Notebook: Changes to a Minibinder Against a DUF4303 Domain-Containing Protein

The target was a DUF4303 domain-containing protein from Planctomycetaceae, possibly one domain of a longer chain. The chosen site posed a mixed chemical problem. Tyrosines and greasy side chains offered surface to bury, but several acidic residues sat among them, so a binder had to cover the first without crowding negative charge against the second. Both the structures and the outcomes below were computed; nothing was measured in a laboratory, and whether any design really binds is unknown.

Target sequence: MPELPWAEIRDSLMNAIRDALPLQVRKAAGERIAGLGLHIDAYYGSAGLYLLPESAAHKLDADALDNIGDWPISTDWVLSDDHSQAFSAHWKSWEDWFSTHRDDITDEQDSQRGLLRIACEAIQRLENAGLFDGVPKTEDFKIIIQEHDEPTALGVERYRQFVRTGLVRCDGDP

Starting binder, 79 residues: MSENERLVYRIAHELDDQYDVGSPFQAMRLAAGAVRKFLALGGKASREELYEIVESVLEEYDIDVPPEAIDHVVRRLSR

On the target, Tyr43 and Tyr44 lay in a loop, Val78 and Leu79 formed a greasy patch, and Asp41, Asp70, Asp76, Asp81 and Glu95 supplied the acid. The binder met them mainly with its first two helices. Each step below altered the baseline, meaning the best design so far, and a step's changes were kept only where stated.

Step 1. The changes were Glu5Arg/Tyr9Trp/Phe25Tyr. In the starting binder, Glu5 on helix 1 packed against target Asp76, a like charge. Tyr9, on the same helix, packed on Asp41, Tyr44 and His148 and hydrogen-bonded to Ser46. Phe25 on helix 2 lay against Tyr43, Tyr44, Gly45, Trp91, Trp94 and Glu95. With all three replaced, the modelled interface deteriorated severely, and the baseline stood. The prediction gave no dependable placement, so there were no new contacts to read. Tryptophan lacks tyrosine's hydroxyl, which may have mattered at position 9, but the three changes could not be separated.

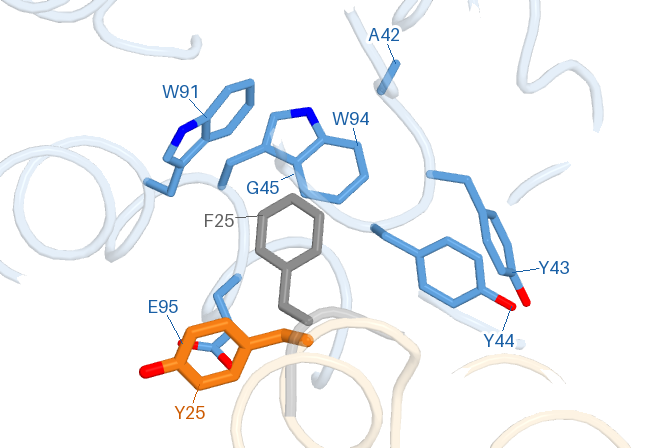
Close-up of Phe25Tyr, the variant laid onto the earlier design's pose, with the old side chain gray, the new one orange and target residues Ala42, Tyr43, Tyr44, Gly45, Trp91, Trp94 and Glu95 blue. Throughout, dashed lines are the polar contacts of just the one model drawn; a bond that most other predictions lack is treated as absent in the text.

Step 2. Next came Tyr9Arg/Asp16Ser/Arg36Lys. Tyr9 had the contacts just described. Asp16, further along helix 1, packed on target Tyr43 and hydrogen-bonded to it, while Arg36 on helix 2 packed on Leu79 and formed a salt bridge with Asp81. Again the modelled interface deteriorated by a wide margin, and none of the changes was kept. The binder had no reliable pose. Arg36Lys preserved the positive charge, so loss of charge there cannot be the explanation; the contacts did not show which change did the harm.

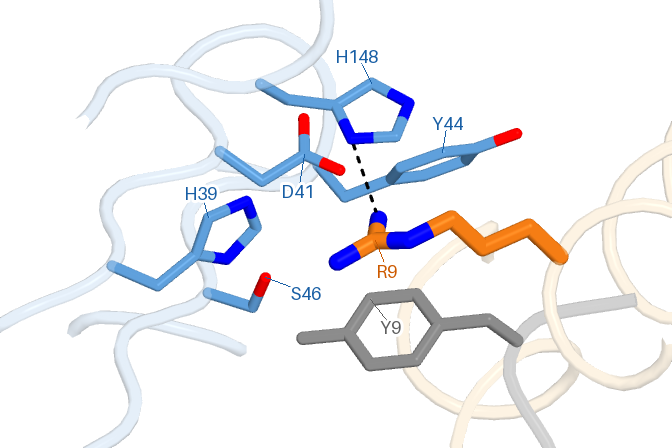
Close-up of Tyr9Arg with target residues His39, Asp41, Tyr44, Ser46 and His148.

Step 3. Three changes on helix 2 followed: Phe25Met/Arg29Thr/Arg36Gln. Phe25 still covered the tyrosine loop and the tryptophans, Arg29 only grazed target Ser88 and Glu95, and Arg36 held its salt bridge to Asp81. The modelled interface deteriorated greatly, leaving the baseline as it was. No trustworthy arrangement emerged. Glutamine is uncharged and could not have kept the salt bridge to Asp81, a plausible part of the loss, though the aromatic ring at position 25 had gone too.

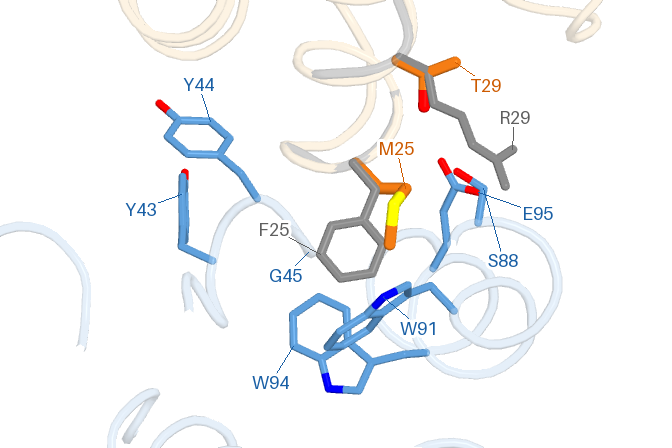
Close-up of Phe25Met and Arg29Thr, the variant laid onto the earlier design's pose, with target residues Tyr43, Tyr44, Gly45, Ser88, Trp91, Trp94 and Glu95.

Step 4. The pair His13Asp/Phe25Pro was introduced. His13 on helix 1 made only slight contact with target Tyr44; Phe25 had its broad aromatic contacts. This time the modelled interface improved by a large margin, and both changes entered the baseline. Asp13 hydrogen-bonded to Tyr44 through its side chain and also through its backbone, while Pro25 packed on Phe98, Ser99 and Arg102. The whole pose shifted: Asn4 reached Val78 and Glu5 reached Trp77, but Arg6 lost its salt bridge to Asp70, and Val8 and Val35 left Leu79. The new polar contact at position 13 probably helped, but the pair was not tested apart.

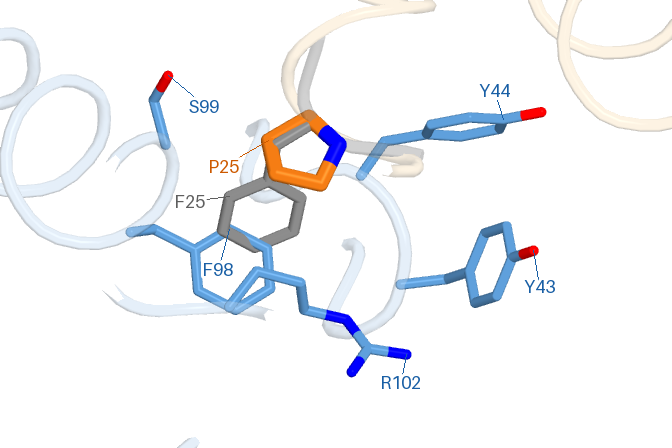
Close-up of Phe25Pro, the old binder laid onto the new pose, with target residues Tyr43, Tyr44, Phe98, Ser99 and Arg102.

Step 5. Helix 1 then received Asn4Tyr/Val8Trp/Tyr9Ala. Asn4 packed on target Val78 and Val8 on Trp77, while Tyr9 hydrogen-bonded to Asp41 and Ser46 and packed on Asp41, Tyr44 and His148. The modelled interface deteriorated drastically, and the baseline was retained. No usable pose came back. Alanine has neither the ring nor the hydroxyl of tyrosine, so losing Tyr9's contacts is a likely contributor, although two bulky aromatics had also been added nearby.

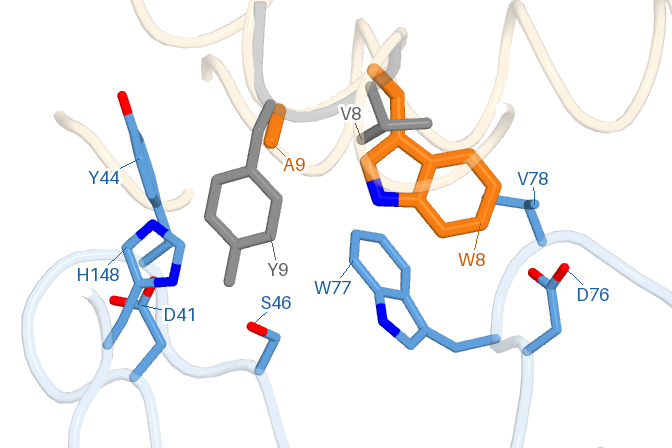
Close-up of Tyr9Ala and Val8Trp, the variant laid onto the earlier design's pose, with target residues Asp41, Tyr44, Ser46, Asp76, Trp77, Val78 and His148.

Step 6. The changes here were Glu5Tyr/Asp16Ala. Glu5 packed on Asp76 and Trp77 and hydrogen-bonded to Trp77, though its charge still sat near that of Asp76. Asp16 kept its hydrogen bond to Tyr43. The modelled interface deteriorated heavily, so neither was adopted. Here the new contacts could be read. Tyr5 hydrogen-bonded to His39 and packed on Gly69 and Trp77, whereas Ala16 hardly met Tyr43. In a shifted pose, Ser2 and Ser23 gained hydrogen bonds to Asp70 and Ser99, but Met1 lost its backbone pairing with Gly69, Ser2 its bond to Asp76, and Asn4 its place on Val78. Alanine has no side-chain polar group to replace Asp16's bond, which may explain part of the decline.

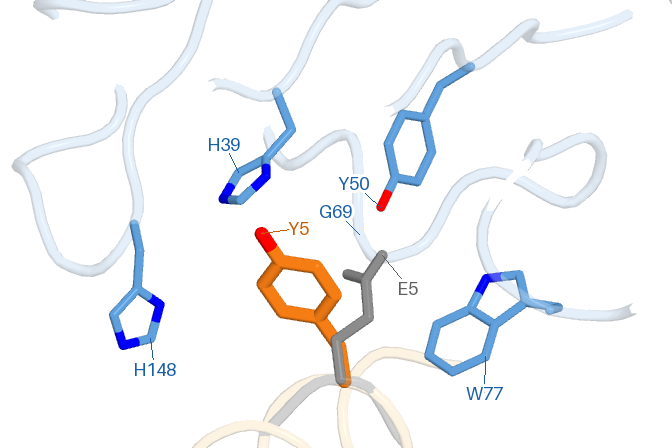
Close-up of Glu5Tyr, the old binder laid onto the new pose, with target residues His39, Tyr50, Gly69, Trp77 and His148.

Step 7. Pro25Phe/Gly33Ala/Val73Leu came next. Pro25 packed on target Phe98, Ser99 and Arg102; Gly33 on helix 2 and Val73 on helix 4 had no steady contact with the target. The modelled interface deteriorated sharply, and the baseline did not move. The prediction lost its confident placement. The earlier contacts do not explain why: phenylalanine had occupied position 25 in the starting design, and the other two sites did not touch the target.

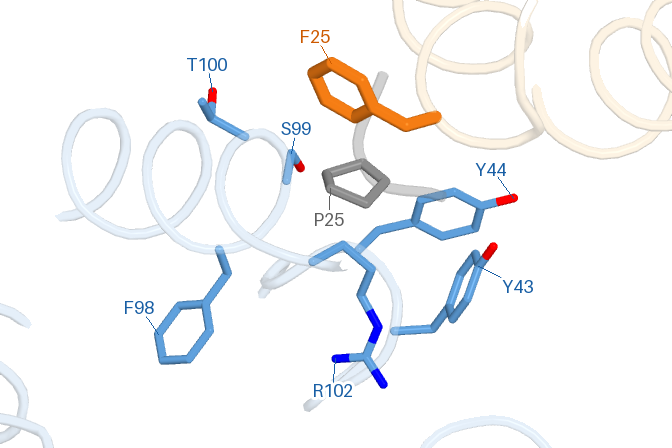
Close-up of Pro25Phe with target residues Tyr43, Tyr44, Phe98, Ser99, Thr100 and Arg102.

Step 8. Glu5Met/Lys44Arg/Arg79Gln was the next set. Glu5 still lay beside Asp76 and Trp77, while Lys44 and Arg79, both in loops, touched nothing steadily. The modelled interface improved clearly, and all three changes were carried forward. Met5 packed on Asp76, Val78 and Leu79; positions 44 and 79 remained out of contact. Val8 moved from Trp77 to Leu79, Ala32 packed on Val78, and Arg29 hydrogen-bonded to the backbone of Glu95, at the cost of Ser2's bond to Asp76 and Asn4's packing on Val78. Swapping a like charge for a greasy side chain is the likeliest reason, though the changes were not tested singly.

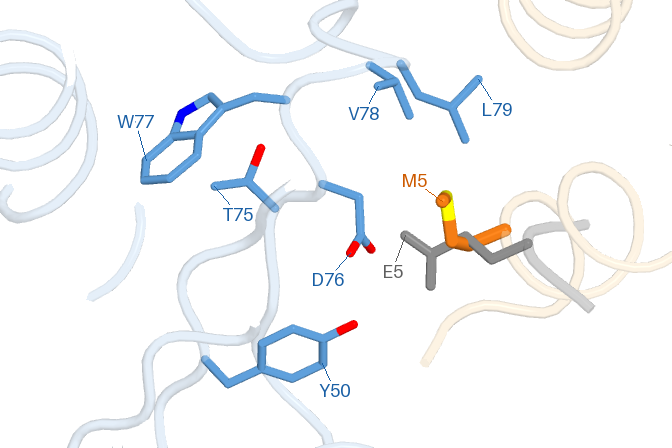
Close-up of Glu5Met with target residues Tyr50, Thr75, Asp76, Trp77, Val78 and Leu79.

Step 9. Arg10Ala/Pro66Glu altered one residue on helix 1 and one in a loop, neither with a steady target contact. The modelled interface stayed about the same, and the baseline was left unchanged. Both new residues were also out of contact, and the only recorded loss was Pro25's packing on Ser99. Changes this far from the target would be expected to matter little.

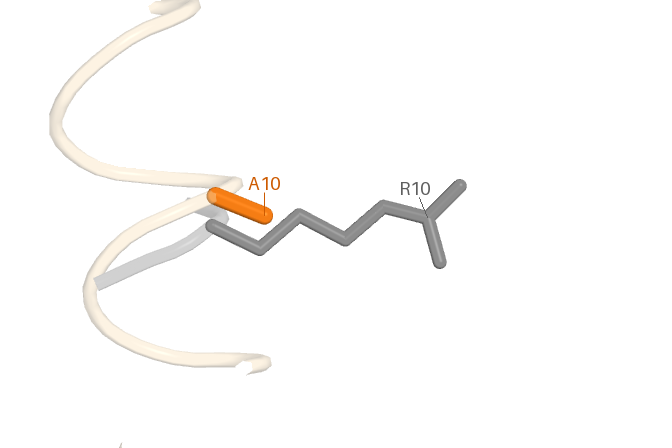
Close-up of Arg10Ala, with no target residue close enough to be drawn.

Step 10. Helix 2 took three neighbouring changes, Pro25Phe/Gln26Glu/Ala27Ile. Pro25 packed on Phe98, Ser99 and Arg102, Gln26 had no steady contact, and Ala27 brushed Tyr44. The modelled interface improved clearly, and all three joined the baseline. Phe25 packed on Tyr43, Tyr44, Gly45 and Phe98; Glu26 stayed free and Ile27 still only brushed Tyr44. Elsewhere, Met1 packed on Gly69 and Arg29 formed a salt bridge with Glu95. Aromatic packing on the tyrosine loop could account for the gain, but this step alone could not show that.

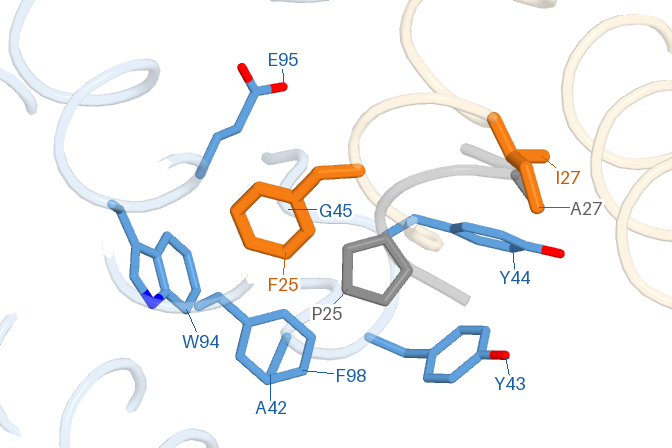
Close-up of Pro25Phe and Ala27Ile with target residues Ala42, Tyr43, Tyr44, Gly45, Trp94, Glu95 and Phe98.

Step 11. Arg10Ala/Phe25Pro/Pro66Glu combined two remote positions with Phe25, which now covered Tyr43, Tyr44, Gly45 and Phe98. The modelled interface held level, and the baseline was kept. Pro25 packed on Glu95 and Phe98, while Arg29 lost its packing on Glu95. Both proline and phenylalanine are nonpolar, which may be why either was tolerated against Phe98.

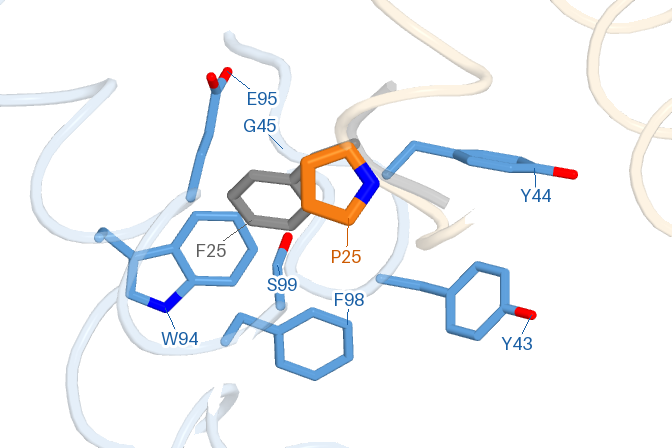
Close-up of Phe25Pro with target residues Tyr43, Tyr44, Gly45, Trp94, Glu95, Phe98 and Ser99.

Step 12. Phe38Leu/Val65Ala trimmed one side chain on helix 2 and one in a loop, neither of which had touched the target steadily. The modelled interface was essentially unchanged, and neither change was taken up. No new target contact appeared, in keeping with positions that lay off the interface.

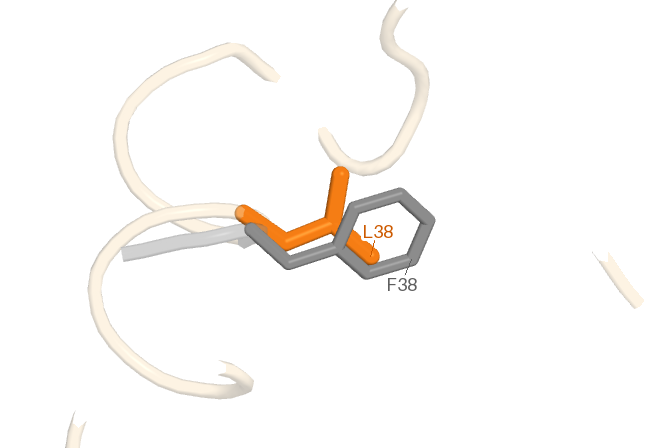
Close-up of Phe38Leu, with no target residue close enough to be drawn.

Step 13. Phe25Pro/Val65Ala/Ser78Ala returned to position 25, where Phe25 packed on the tyrosine loop and Phe98; Val65 and Ser78 had no steady contact. The modelled interface came out about equal, so the baseline remained. Pro25 kept only the packing on Phe98, yet the loss of the tyrosine contacts carried no visible penalty. The contacts alone do not explain that.

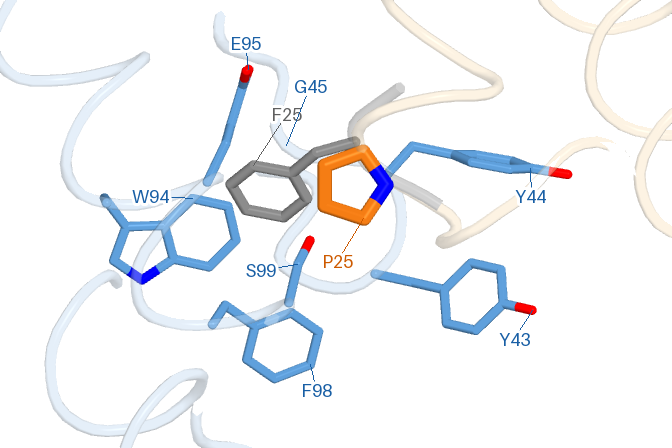
Close-up of Phe25Pro with target residues Tyr43, Tyr44, Gly45, Trp94, Glu95, Phe98 and Ser99.

Step 14. Phe25Pro/Phe38Leu/Val65Ala put the same proline beside two changes at sites away from the target. The modelled interface neither gained nor lost appreciably, and the baseline persisted. Pro25 again packed on Phe98 alone, and the other two stayed out of contact. Phe25's wider packing was evidently not essential in this model.

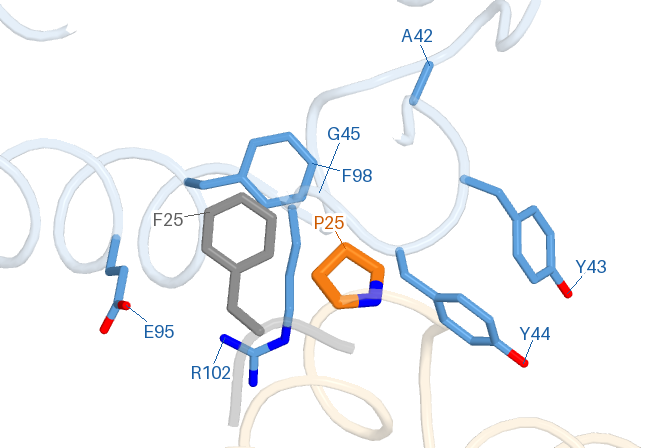
Close-up of Phe25Pro with target residues Ala42, Tyr43, Tyr44, Gly45, Glu95, Phe98 and Arg102.

Step 15. Asn4Ile/Ala12Glu/Arg36Asn was tried next. Asn4 grazed Leu79, Ala12 packed on Tyr44 and hydrogen-bonded to it through its backbone, and Arg36 packed on Leu79 and Asp81. The modelled interface deteriorated profoundly, and the baseline survived intact. No credible pose was returned. Glutamate is larger than alanine and charged, so it may have disturbed the close packing on Tyr44, but the other changes could have contributed.

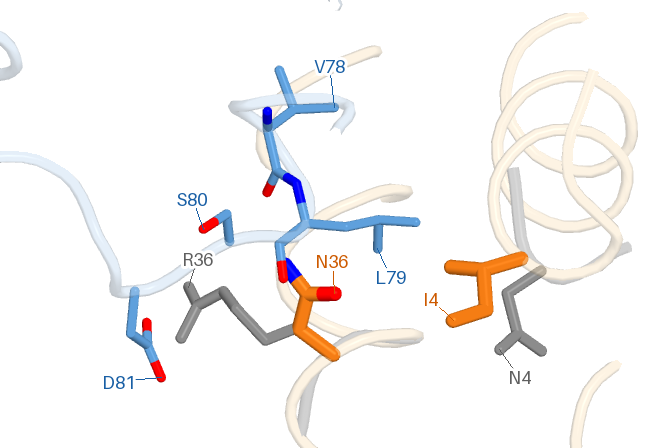
Close-up of Arg36Asn and Asn4Ile, the variant laid onto the earlier design's pose, with target residues Val78, Leu79, Ser80 and Asp81.

Step 16. Arg10Ala/Phe38Leu paired two residues without steady target contacts. The modelled interface showed no meaningful difference, and the baseline was not replaced. Neither new side chain reached the target, which fits the small effect.

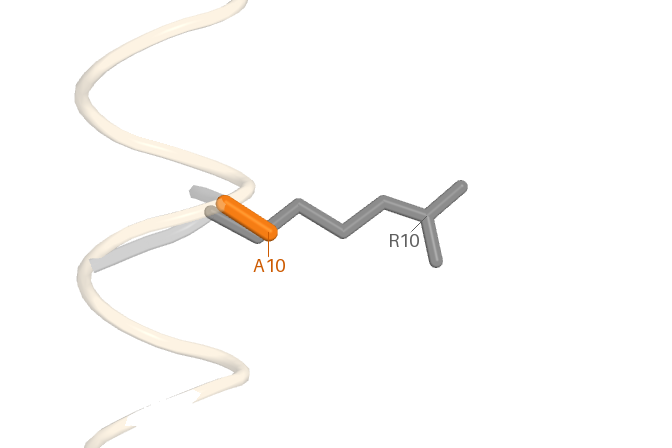
Close-up of Arg10Ala, with no target residue close enough to be drawn.

Step 17. Tyr9Leu/Phe25Arg/Arg36Lys changed three contact residues together. Tyr9 hydrogen-bonded to Asp41 and packed on Asp41, Tyr44 and His148; Phe25 covered the tyrosine loop and Phe98; Arg36 packed on Leu79 and Asp81. The modelled interface deteriorated very strongly, and the baseline was unaltered. The model found no dependable placement. Leucine is greasy but cannot hydrogen-bond through its side chain, so the lost bond to Asp41 is one probable cause among the three changes.

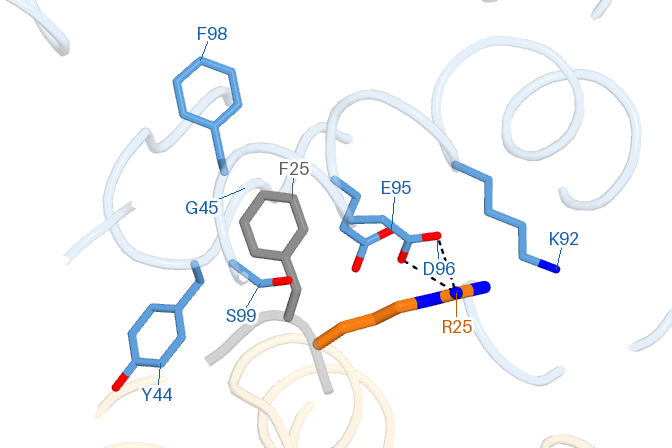
Close-up of Phe25Arg with target residues Tyr44, Gly45, Lys92, Glu95, Asp96, Phe98 and Ser99.

The best design overall was the one reached at step 10. It differed from the start by Glu5Met, His13Asp, Gln26Glu, Ala27Ile, Lys44Arg and Arg79Gln, with phenylalanine restored at position 25. Its modelled interface was far better than the starting one.

Final sequence: MSENMRLVYRIADELDDQYDVGSPFEIMRLAAGAVRKFLALGGRASREELYEIVESVLEEYDIDVPPEAIDHVVRRLSQ

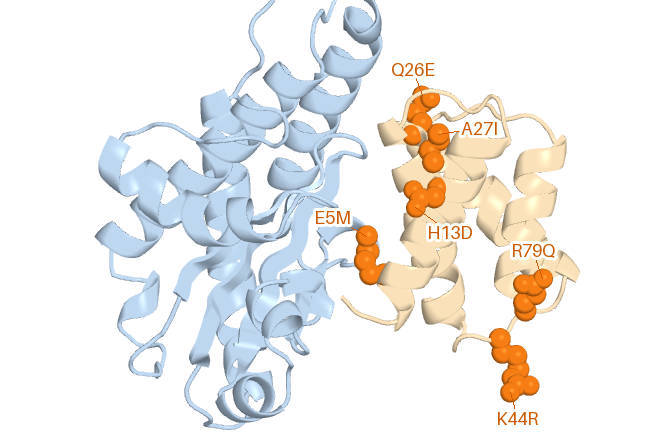
The whole final complex, with the target pale blue, the binder pale orange and the side chains that differ from the start shown as orange spheres.

What this target wants from a binder, as far as the predictions favor anything, is a first helix that joins greasy packing to well-placed polar groups. Position 9 favored tyrosine, which packed on Asp41, Tyr44 and His148 and hydrogen-bonded to Asp41; tryptophan, arginine, alanine and leucine all appeared in sets that failed, though never alone. Position 5 favored methionine over glutamate beside Asp76, Val78 and Leu79. Aspartate at 13 and 16 supplied hydrogen bonds to Tyr44 and Tyr43, and small Ala12 sat close to Tyr44.

On helix 2, position 25 accepted phenylalanine or proline about equally in the later baseline, so broad aromatic packing there looked optional; tyrosine, methionine and arginine occurred only in failed sets. Arg29 met Glu95 with opposite charge, and Arg36 packed on Leu79 and Asp81. Every set that replaced Arg36 failed, even with lysine, but other contact residues changed each time. Met28, Ala32 and Val35 added greasy contacts to Tyr44, Val78 and Leu79 and were never varied.

The predictions advise against placing acid beside Asp76, and against disturbing Tyr9, Asp16 or Arg36 without testing each change alone. Positions 10, 38, 65, 66 and 78 lay away from the target, and the changes tried there made little predicted difference.